Client: The target is a Nudix hydrolase domain-containing protein from the Terrabacteria group, possibly a single domain of it: MKLLQEIKNYQPCNQQEACDRARMLDYMAHHPDYLSRENQTAHFSASIWTINKARTKTLMVYHNIYDSWSWIGGHADGIEDLRAVALRELQEETGVRHAVLVRPDIFSLEILTVDGHIKNGNYVSSHLHMNVTYLAEADENEALLVNENENQAVQWWSFEDALKVPKEPWFVTWIYKKLIEKVLVDKVQAQK

The starting binder is a nanobody, numbered sequentially along its chain: QVQLQESGGGLVQAGGSLRLSCAASGISVSRKRMAWYRQTPGKQRERIAIIFPGDSTVYVDSVKGRFTISRDDAKNTMYLQMNSLIPEDTAVYYCNLRLNIRGVITDFWGRGTQVTVSS

Predicted complex (target, then binder):
Amino acid sequence: MKLLQEIKNYQPCNQQEACDRARMLDYMAHHPDYLSRENQTAHFSASIWTINKARTKTLMVYHNIYDSWSWIGGHADGIEDLRAVALRELQEETGVRHAVLVRPDIFSLEILTVDGHIKNGNYVSSHLHMNVTYLAEADENEALLVNENENQAVQWWSFEDALKVPKEPWFVTWIYKKLIEKVLVDKVQAQK
Amino acid sequence: QVQLQESGGGLVQAGGSLRLSCAASGISVSRKRMAWYRQTPGKQRERIAIIFPGDSTVYVDSVKGRFTISRDDAKNTMYLQMNSLIPEDTAVYYCNLRLNIRGVITDFWGRGTQVTVSS
Repeated sequence: MKLLQEIKNYQPCNQQEACDRARMLDYMAHHPDYLSRENQTAHFSASIWTINKARTKTLMVYHNIYDSWSWIGGHADGIEDLRAVALRELQEETGVRHAVLVRPDIFSLEILTVDGHIKNGNYVSSHLHMNVTYLAEADENEALLVNENENQAVQWWSFEDALKVPKEPWFVTWIYKKLIEKVLVDKVQAQK
Repeated sequence: QVQLQESGGGLVQAGGSLRLSCAASGISVSRKRMAWYRQTPGKQRERIAIIFPGDSTVYVDSVKGRFTISRDDAKNTMYLQMNSLIPEDTAVYYCNLRLNIRGVITDFWGRGTQVTVSS
């Protein structure tokens, strides 16, 4: 299914998602380069909320640039299949090779700000990530590998601790709480 | 002028304990990313424990459950509690403080303290 149609079909769970979905659809209609970092104002990214089989823990990285514990993700870079982007980034960032998408459709969406920063000696201006998040399951006992070019650590956190260890309150309030709540609702529905 | 000074190293028998201290001056340890590294002759420094802003911690597998990194903001000091020491823990231990201001990274290092674990 094409990305545009996936976002059109997405059912927002709150006002944040309703607002951000509408802005993504409008942006895509007016900016054909929405998958590419050549669009220095805004571009798509994909993230992957990775949980253990018991649905009690999530896998996070401590990101060098953001200086915080965060979910895993990366740039689309012209690739429309954002599921493939998300799974690739999971493997590259954490070494996890055997993650499975819990379902093929978008699990959450959000527009993220990226502050201006230095990367490889060059200033990168502030911009927006139009982000979609997929839900994956992995074995918490699988060996982890830190990609030290990007991160300082990779670790499983309980859902409770995942809300405490990030240093950016906006992400905890609007993203991680949403993701955890949706995982727990999904678990109840799967039991039926 | 930023200085980091390690102390608490020495000779200890296998199974024993040591507590390393890293006293900072010219910079606060509060809400900083700090770490302990160790180095044996002929090898690169190994980062063995990290304490992040917000006090989450990470350890390499070889020290998990035996070593605990912590800090005391009032004393402006970071610690490494080392329990159940084995001869393989013999190394020079270094304190590190890292500043990261939107991608501009500055590392400060202590001079190191020797830990020797006898069998």

Where does it sit?

Consultant: Its CDR2 covers strands bearing the target's Tyr62, Trp69, Gln152 and Ala153, while CDR3 reaches target Asn64 and the stretch from Asp115 to Ile118. All structures and outcomes here are computed, and no binder has been made or tested.

Client: What do the binder mutations I50M and I101T do?

Consultant: Predicted affinity increases, making this the current lead. In CDR2, Ile50 grazes target Gln152, and the longer, flexible methionine also brushes Ala153. CDR3 position 101 has no stable contact either way, so the contacts explain little.

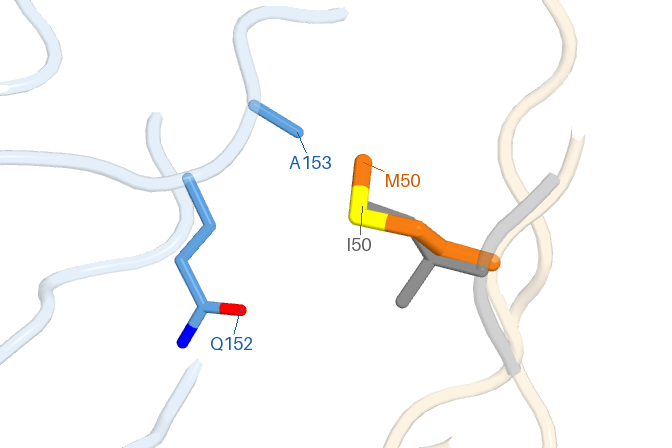
I50M beside target Gln152 and Ala153, with the old side chain gray, the new one orange and target residues blue. Only one of the repeated predictions is pictured each time, with dashes for its possible hydrogen bonds; the text follows the consensus of the predictions, so the two can differ.

Client: And V58I with N100T?

Consultant: The pair underperforms in silico. In CDR2, Ile58 keeps valine's contact with target Ala153 but loses Trp69. Thr100 rests against target Asp67, giving up asparagine's hydrogen bond to the Asn64 backbone, perhaps for lack of reach. Framework Arg47 also loses its salt bridge to target Glu148.

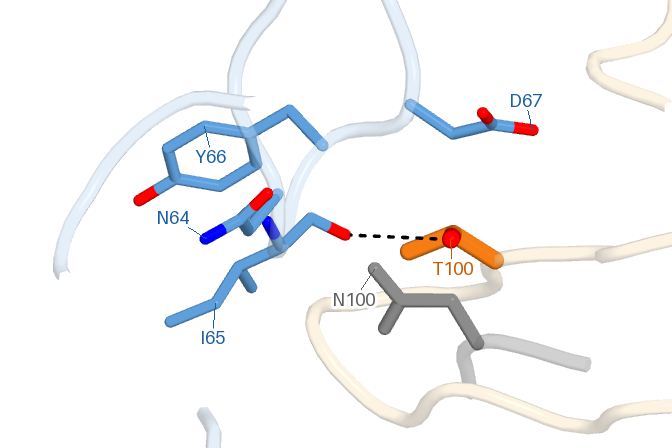
N100T with target Asn64, Ile65, Tyr66 and Asp67.

Client: How about R33G, P53A and N100Y?

Consultant: They are predicted to be severely damaging, and no reliable pose emerges. In the current lead, CDR1's Arg33 hydrogen-bonds to target Gln152, Pro53 lies against target Lys167, and Asn100 holds the target backbone. Any of these could matter.

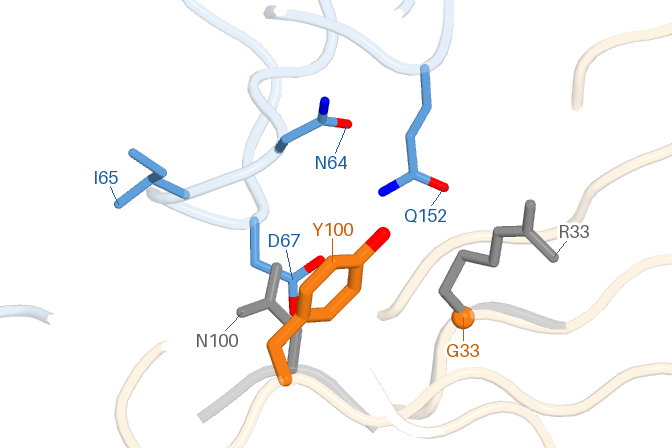
N100Y and R33G laid onto the earlier design's pose, near target Asn64, Ile65, Asp67 and Gln152.

Client: What of F52Y, N100D and R102S?

Consultant: Predicted affinity falls sharply, leaving the binding mode uncertain. Tyrosine adds a hydroxyl where Phe52 nestles among target Tyr62, Trp69, Gln152 and Ala153. Aspartate lacks Asn100's side-chain hydrogen-bond donor, and serine cannot replace Arg102's salt bridge to target Asp115.

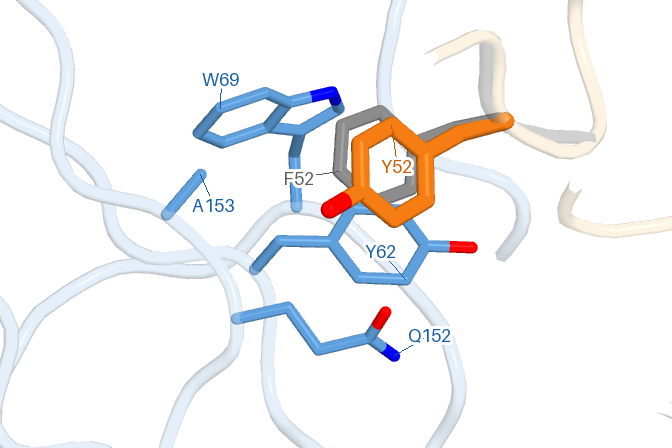
F52Y laid onto the earlier design's pose, among target Tyr62, Trp69, Gln152 and Ala153.

Client: Suppose we take R33H and R102N.

Consultant: These are predicted to be tolerated, with no clear gain, so the current lead stays. His33 only skims target Gln152. Asn102 drops arginine's contacts with target Asp115, Gly116 and His117, just grazing Ile118, and the binder's Arg47 salt bridge goes too. Both replaced arginines appear dispensable.

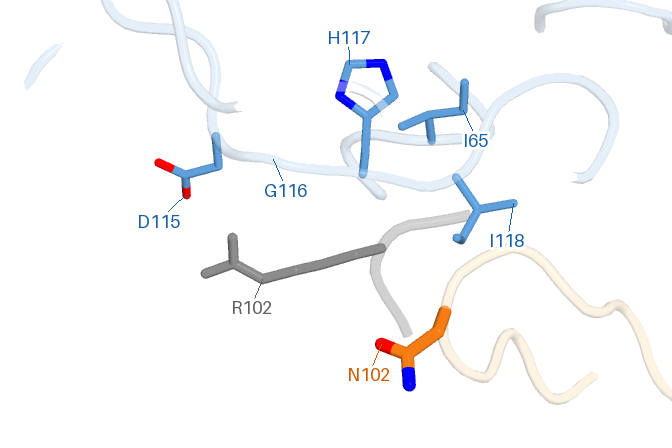
R102N with target Ile65 and Asp115 through Ile118.

Client: What happens with G103V and V104P in CDR3?

Consultant: Predicted affinity decreases. Gly103 lightly touches target Ile65 and Ile118, and Val104 leans on Ile118, but neither replacement keeps a steady contact. Binder Arg102 also lets go of target Asp115. Both mutations restrict the backbone, which may reshape the loop.

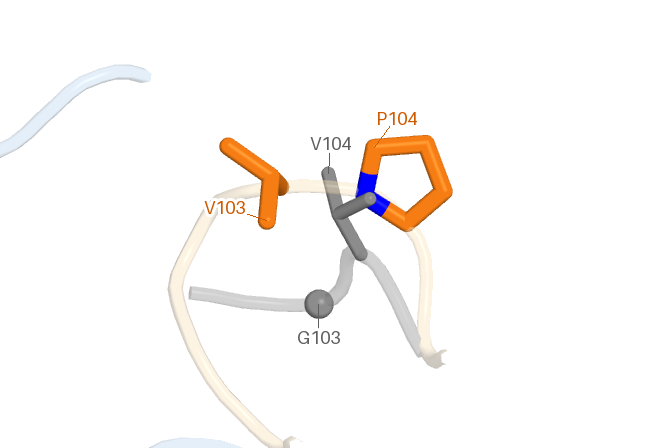
G103V and V104P, with the old binder laid onto the new pose and no target residue near enough to draw.

Client: And R33I with F52Q?

Consultant: This variant underperforms badly in silico and has no dependable pose. Isoleucine's side chain cannot hydrogen-bond to target Gln152, while polar glutamine is probably a poor substitute for a ring beside target Tyr62 and Trp69.

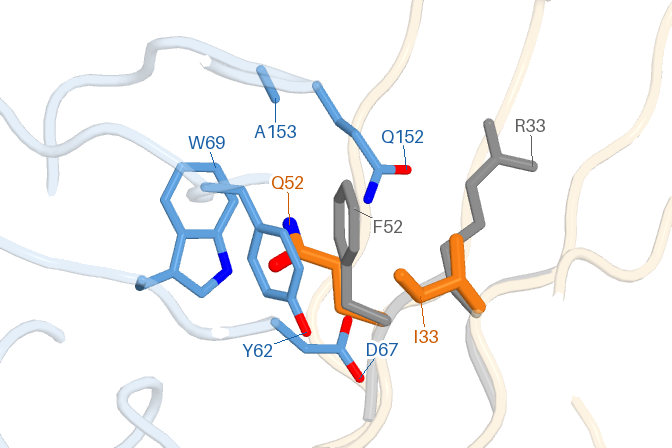
F52Q and R33I laid onto the earlier design's pose, near target Tyr62, Asp67, Trp69, Gln152 and Ala153.

Client: How do R33S and L99D fare?

Consultant: They are predicted to be advantageous and join the current lead. Ser33 keeps the hydrogen bond to target Gln152, while CDR3 position 99 makes no lasting contact before or after. Binder Met50 now packs against Gln152 and Pro53 against target Tyr62, although Arg47 loses its salt bridge. The smaller serine may let CDR2 settle closer, but its effect is not isolated.

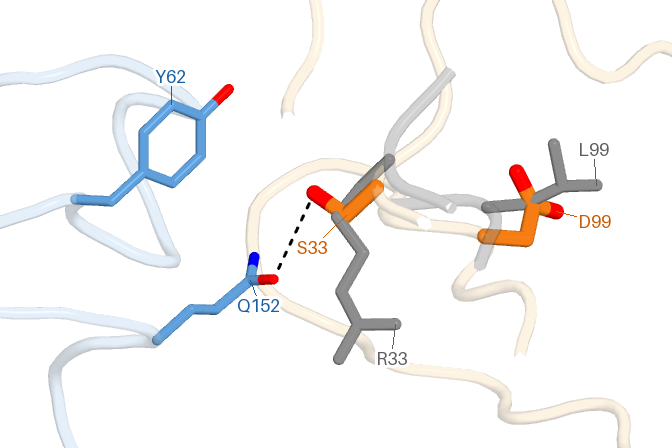
R33S and L99D with target Tyr62 and Gln152.

Client: What about S56T, R98S and G103Y?

Consultant: Predicted affinity drops steeply, with no trustworthy pose. Ser56 hydrogen-bonds to target Trp69 and fits against Trp157 and Val165, where an extra methyl might crowd it. Arg98 and Gly103 touch the target only lightly, though tyrosine could distort CDR3.

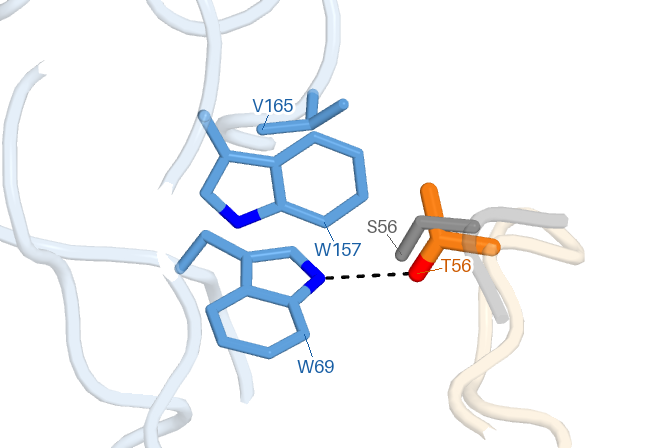
S56T with target Trp69, Trp157 and Val165.

Client: And G54H with V58L, both in CDR2?

Consultant: The combination is predicted to be very damaging. Yet His54 meets target Lys167 more fully than glycine does, and Leu58 retains valine's partners, target Trp69 and Gln155. The losses lie nearby: binder Met50 leaves Gln152 and Pro53 leaves Lys167, suggesting that added bulk shifts the loop.

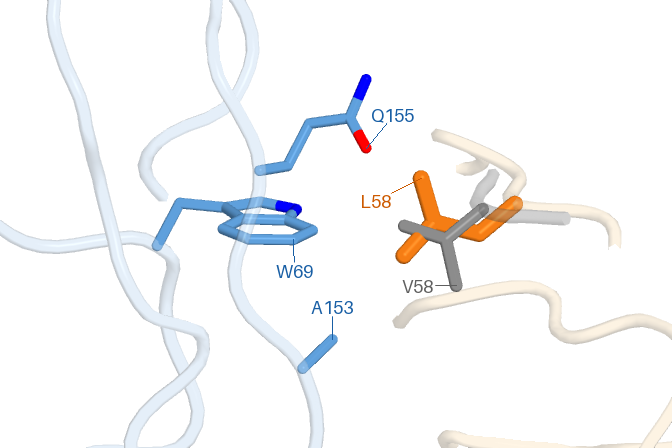
V58L with target Trp69, Ala153 and Gln155.

Client: What does F52Y do alongside P53A?

Consultant: The design underperforms heavily in silico. Tyr52 keeps target Tyr62 and Trp69 but loses Gln152 and Ala153. Ala53 trades proline's packing for a backbone hydrogen bond to Tyr62. Binder Ser33, Arg47 and Met50 all lose their hold on Gln152, and a new bond to it from binder Arg98 apparently cannot compensate.

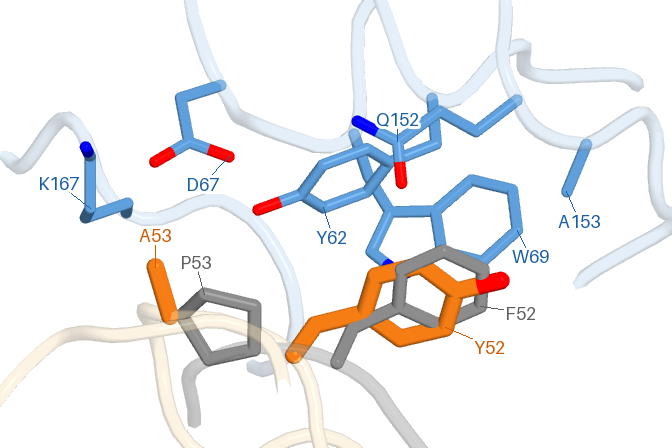
F52Y and P53A with target Tyr62, Asp67, Trp69, Gln152, Ala153 and Lys167.

Client: How about T57N and N100E?

Consultant: There is a large decrease in predicted affinity. Position 57 skims target Gln155 and Trp157 either way. Glu100, however, loses asparagine's hydrogen bonds to target Asn64 and Asp67, plausibly because Asp67 repels its negative charge. CDR3 also loses packing against target His117 and Ile118.

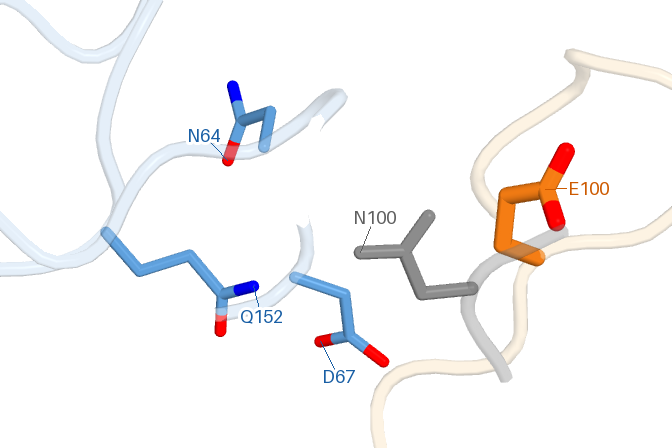
N100E with target Asn64, Asp67 and Gln152.

Client: And M50I, G54Q and T101V?

Consultant: Predicted affinity is essentially unchanged, and the current lead stands. Ile50 loosens contact with target Gln152, which binder Arg98 picks up. Gln54 takes over target Lys167 from binder Pro53, and position 101 still has no steady partner. These exchanges may cancel, and glycine evidently is not obligatory at 54.

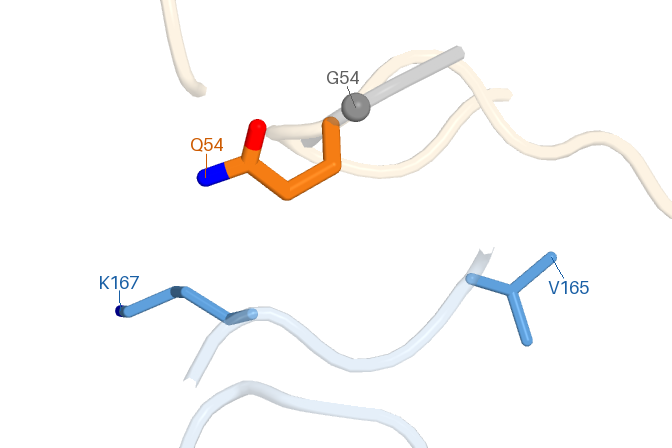
G54Q with target Val165 and Lys167.

Client: What follows from S33P, F52L and V104D?

Consultant: They are predicted to be highly damaging, with no convincing pose. Proline removes the hydroxyl that bonds to target Gln152, leucine lacks Phe52's flat aromatic face, and aspartate puts charge where valine meets hydrophobic target Ile118.

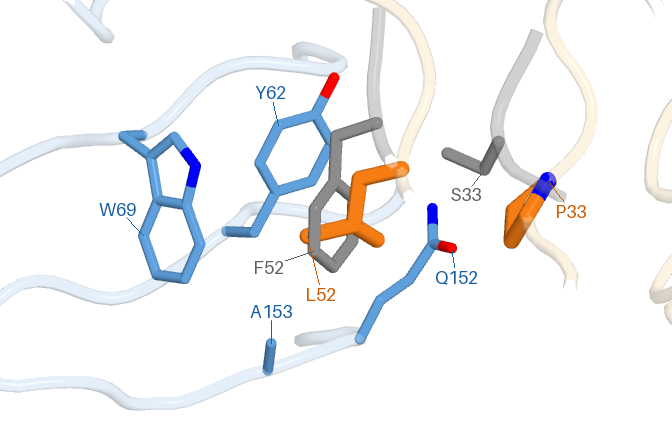
F52L and S33P with target Tyr62, Trp69, Gln152 and Ala153.

Client: And V58L paired with G103T?

Consultant: This trial underperforms by a wide margin in silico, and its pose is unreliable. Leucine again enlarges the side chain against target Trp69 and Gln155, while threonine stiffens CDR3 near target Asn64 and Ile65. Either could be responsible.

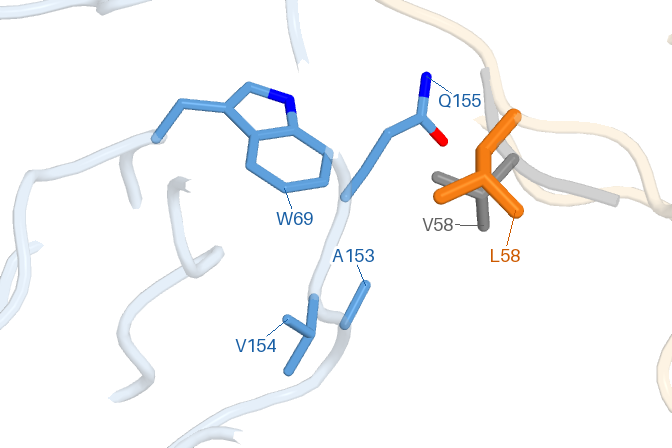
V58L with target Trp69, Ala153, Val154 and Gln155.

Client: What about S28T, P53R and D107E?

Consultant: The trio outperforms the current lead in silico and replaces it. Where proline packs against target Tyr62 and Lys167, Arg53 keeps Lys167 and adds a salt bridge and a hydrogen bond to the backbone of target Asp67. Positions 28 in CDR1 and 107 in CDR3 make no stable contact, so that charge pairing is the likeliest cause. The gain comes despite CDR3 losing packing on target His117 and Ile118.

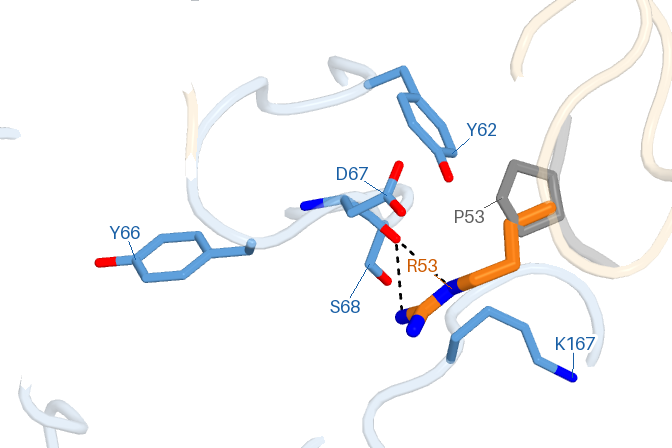
P53R with target Tyr62, Tyr66, Asp67, Ser68 and Lys167.

Client: How do M50I and F52W compare?

Consultant: Predicted affinity plunges, and no credible pose remains. Met50 packs against target Gln152, but isoleucine there is tolerated in an earlier combination. Suspicion falls on tryptophan, which may be too large for Phe52's space among target Tyr62, Trp69 and Ala153.

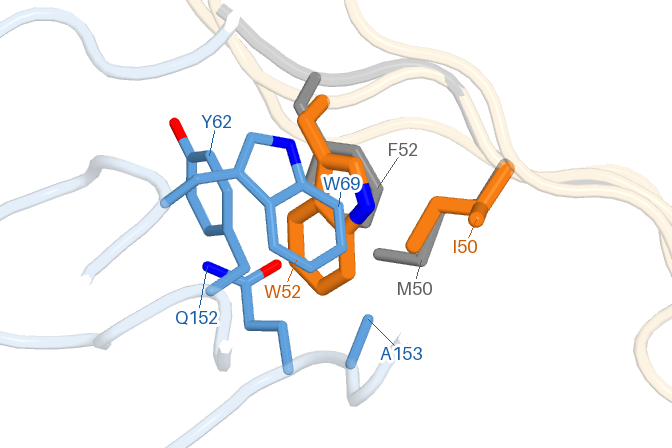
F52W and M50I laid onto the earlier design's pose, among target Tyr62, Trp69, Gln152 and Ala153.

Client: And F52Y with T57A?

Consultant: These are predicted to be strongly damaging, again without a reliable pose. Thr57 only brushes target Gln155 and Trp157, so the likelier problem is tyrosine's hydroxyl, which may not fit phenylalanine's niche.

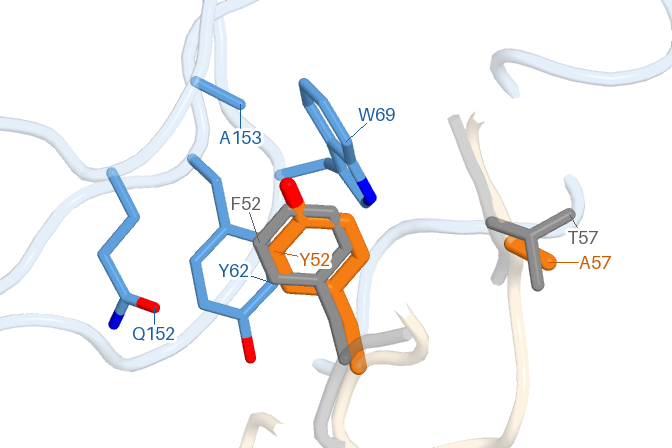
F52Y and T57A with target Tyr62, Trp69, Gln152 and Ala153.

Client: Which design is best overall?

Consultant: The one carrying S28T, R33S, I50M, P53R, L99D, I101T and D107E. It far outperforms the start in silico, with a confidently predicted interface.

Its sequence is: QVQLQESGGGLVQAGGSLRLSCAASGITVSRKSMAWYRQTPGKQRERIAMIFRGDSTVYVDSVKGRFTISRDDAKNTMYLQMNSLIPEDTAVYYCNLRDNTRGVITEFWGRGTQVTVSS

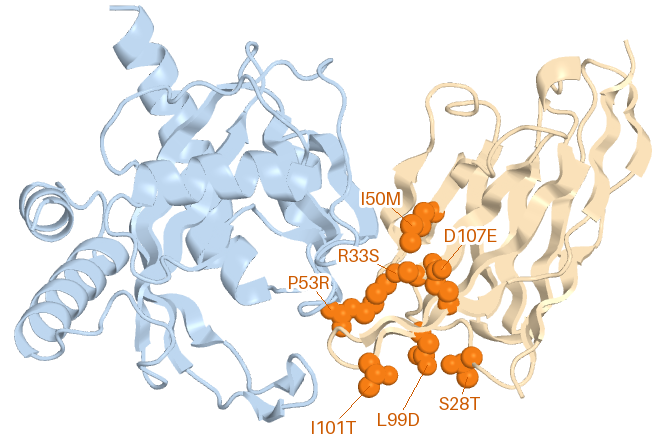
The final complex, with the target pale blue, the binder pale orange and side chains that differ from the start as orange spheres.

Client: So what does this target want from a binder?

Consultant: The predictions favor a snug CDR2: Phe52 against target Tyr62, Trp69 and Ala153, compact Ser56 and Val58 beside Trp69, and positively charged Arg53 at Asp67. Around target Gln152, they favor hydrogen bonds from binder Ser33 and Arg47, with packing from Met50 and Ile105. The neutral amide of binder Asn100 suits the target's Asn64 backbone, whereas contacts with target Asp115 through Ile118 seem expendable.

They disfavor replacing binder Phe52, enlarging Val58, putting an acid at 100 or giving up Gly103. Those mutations always come with others, so each warning is an inference, best supported for Phe52.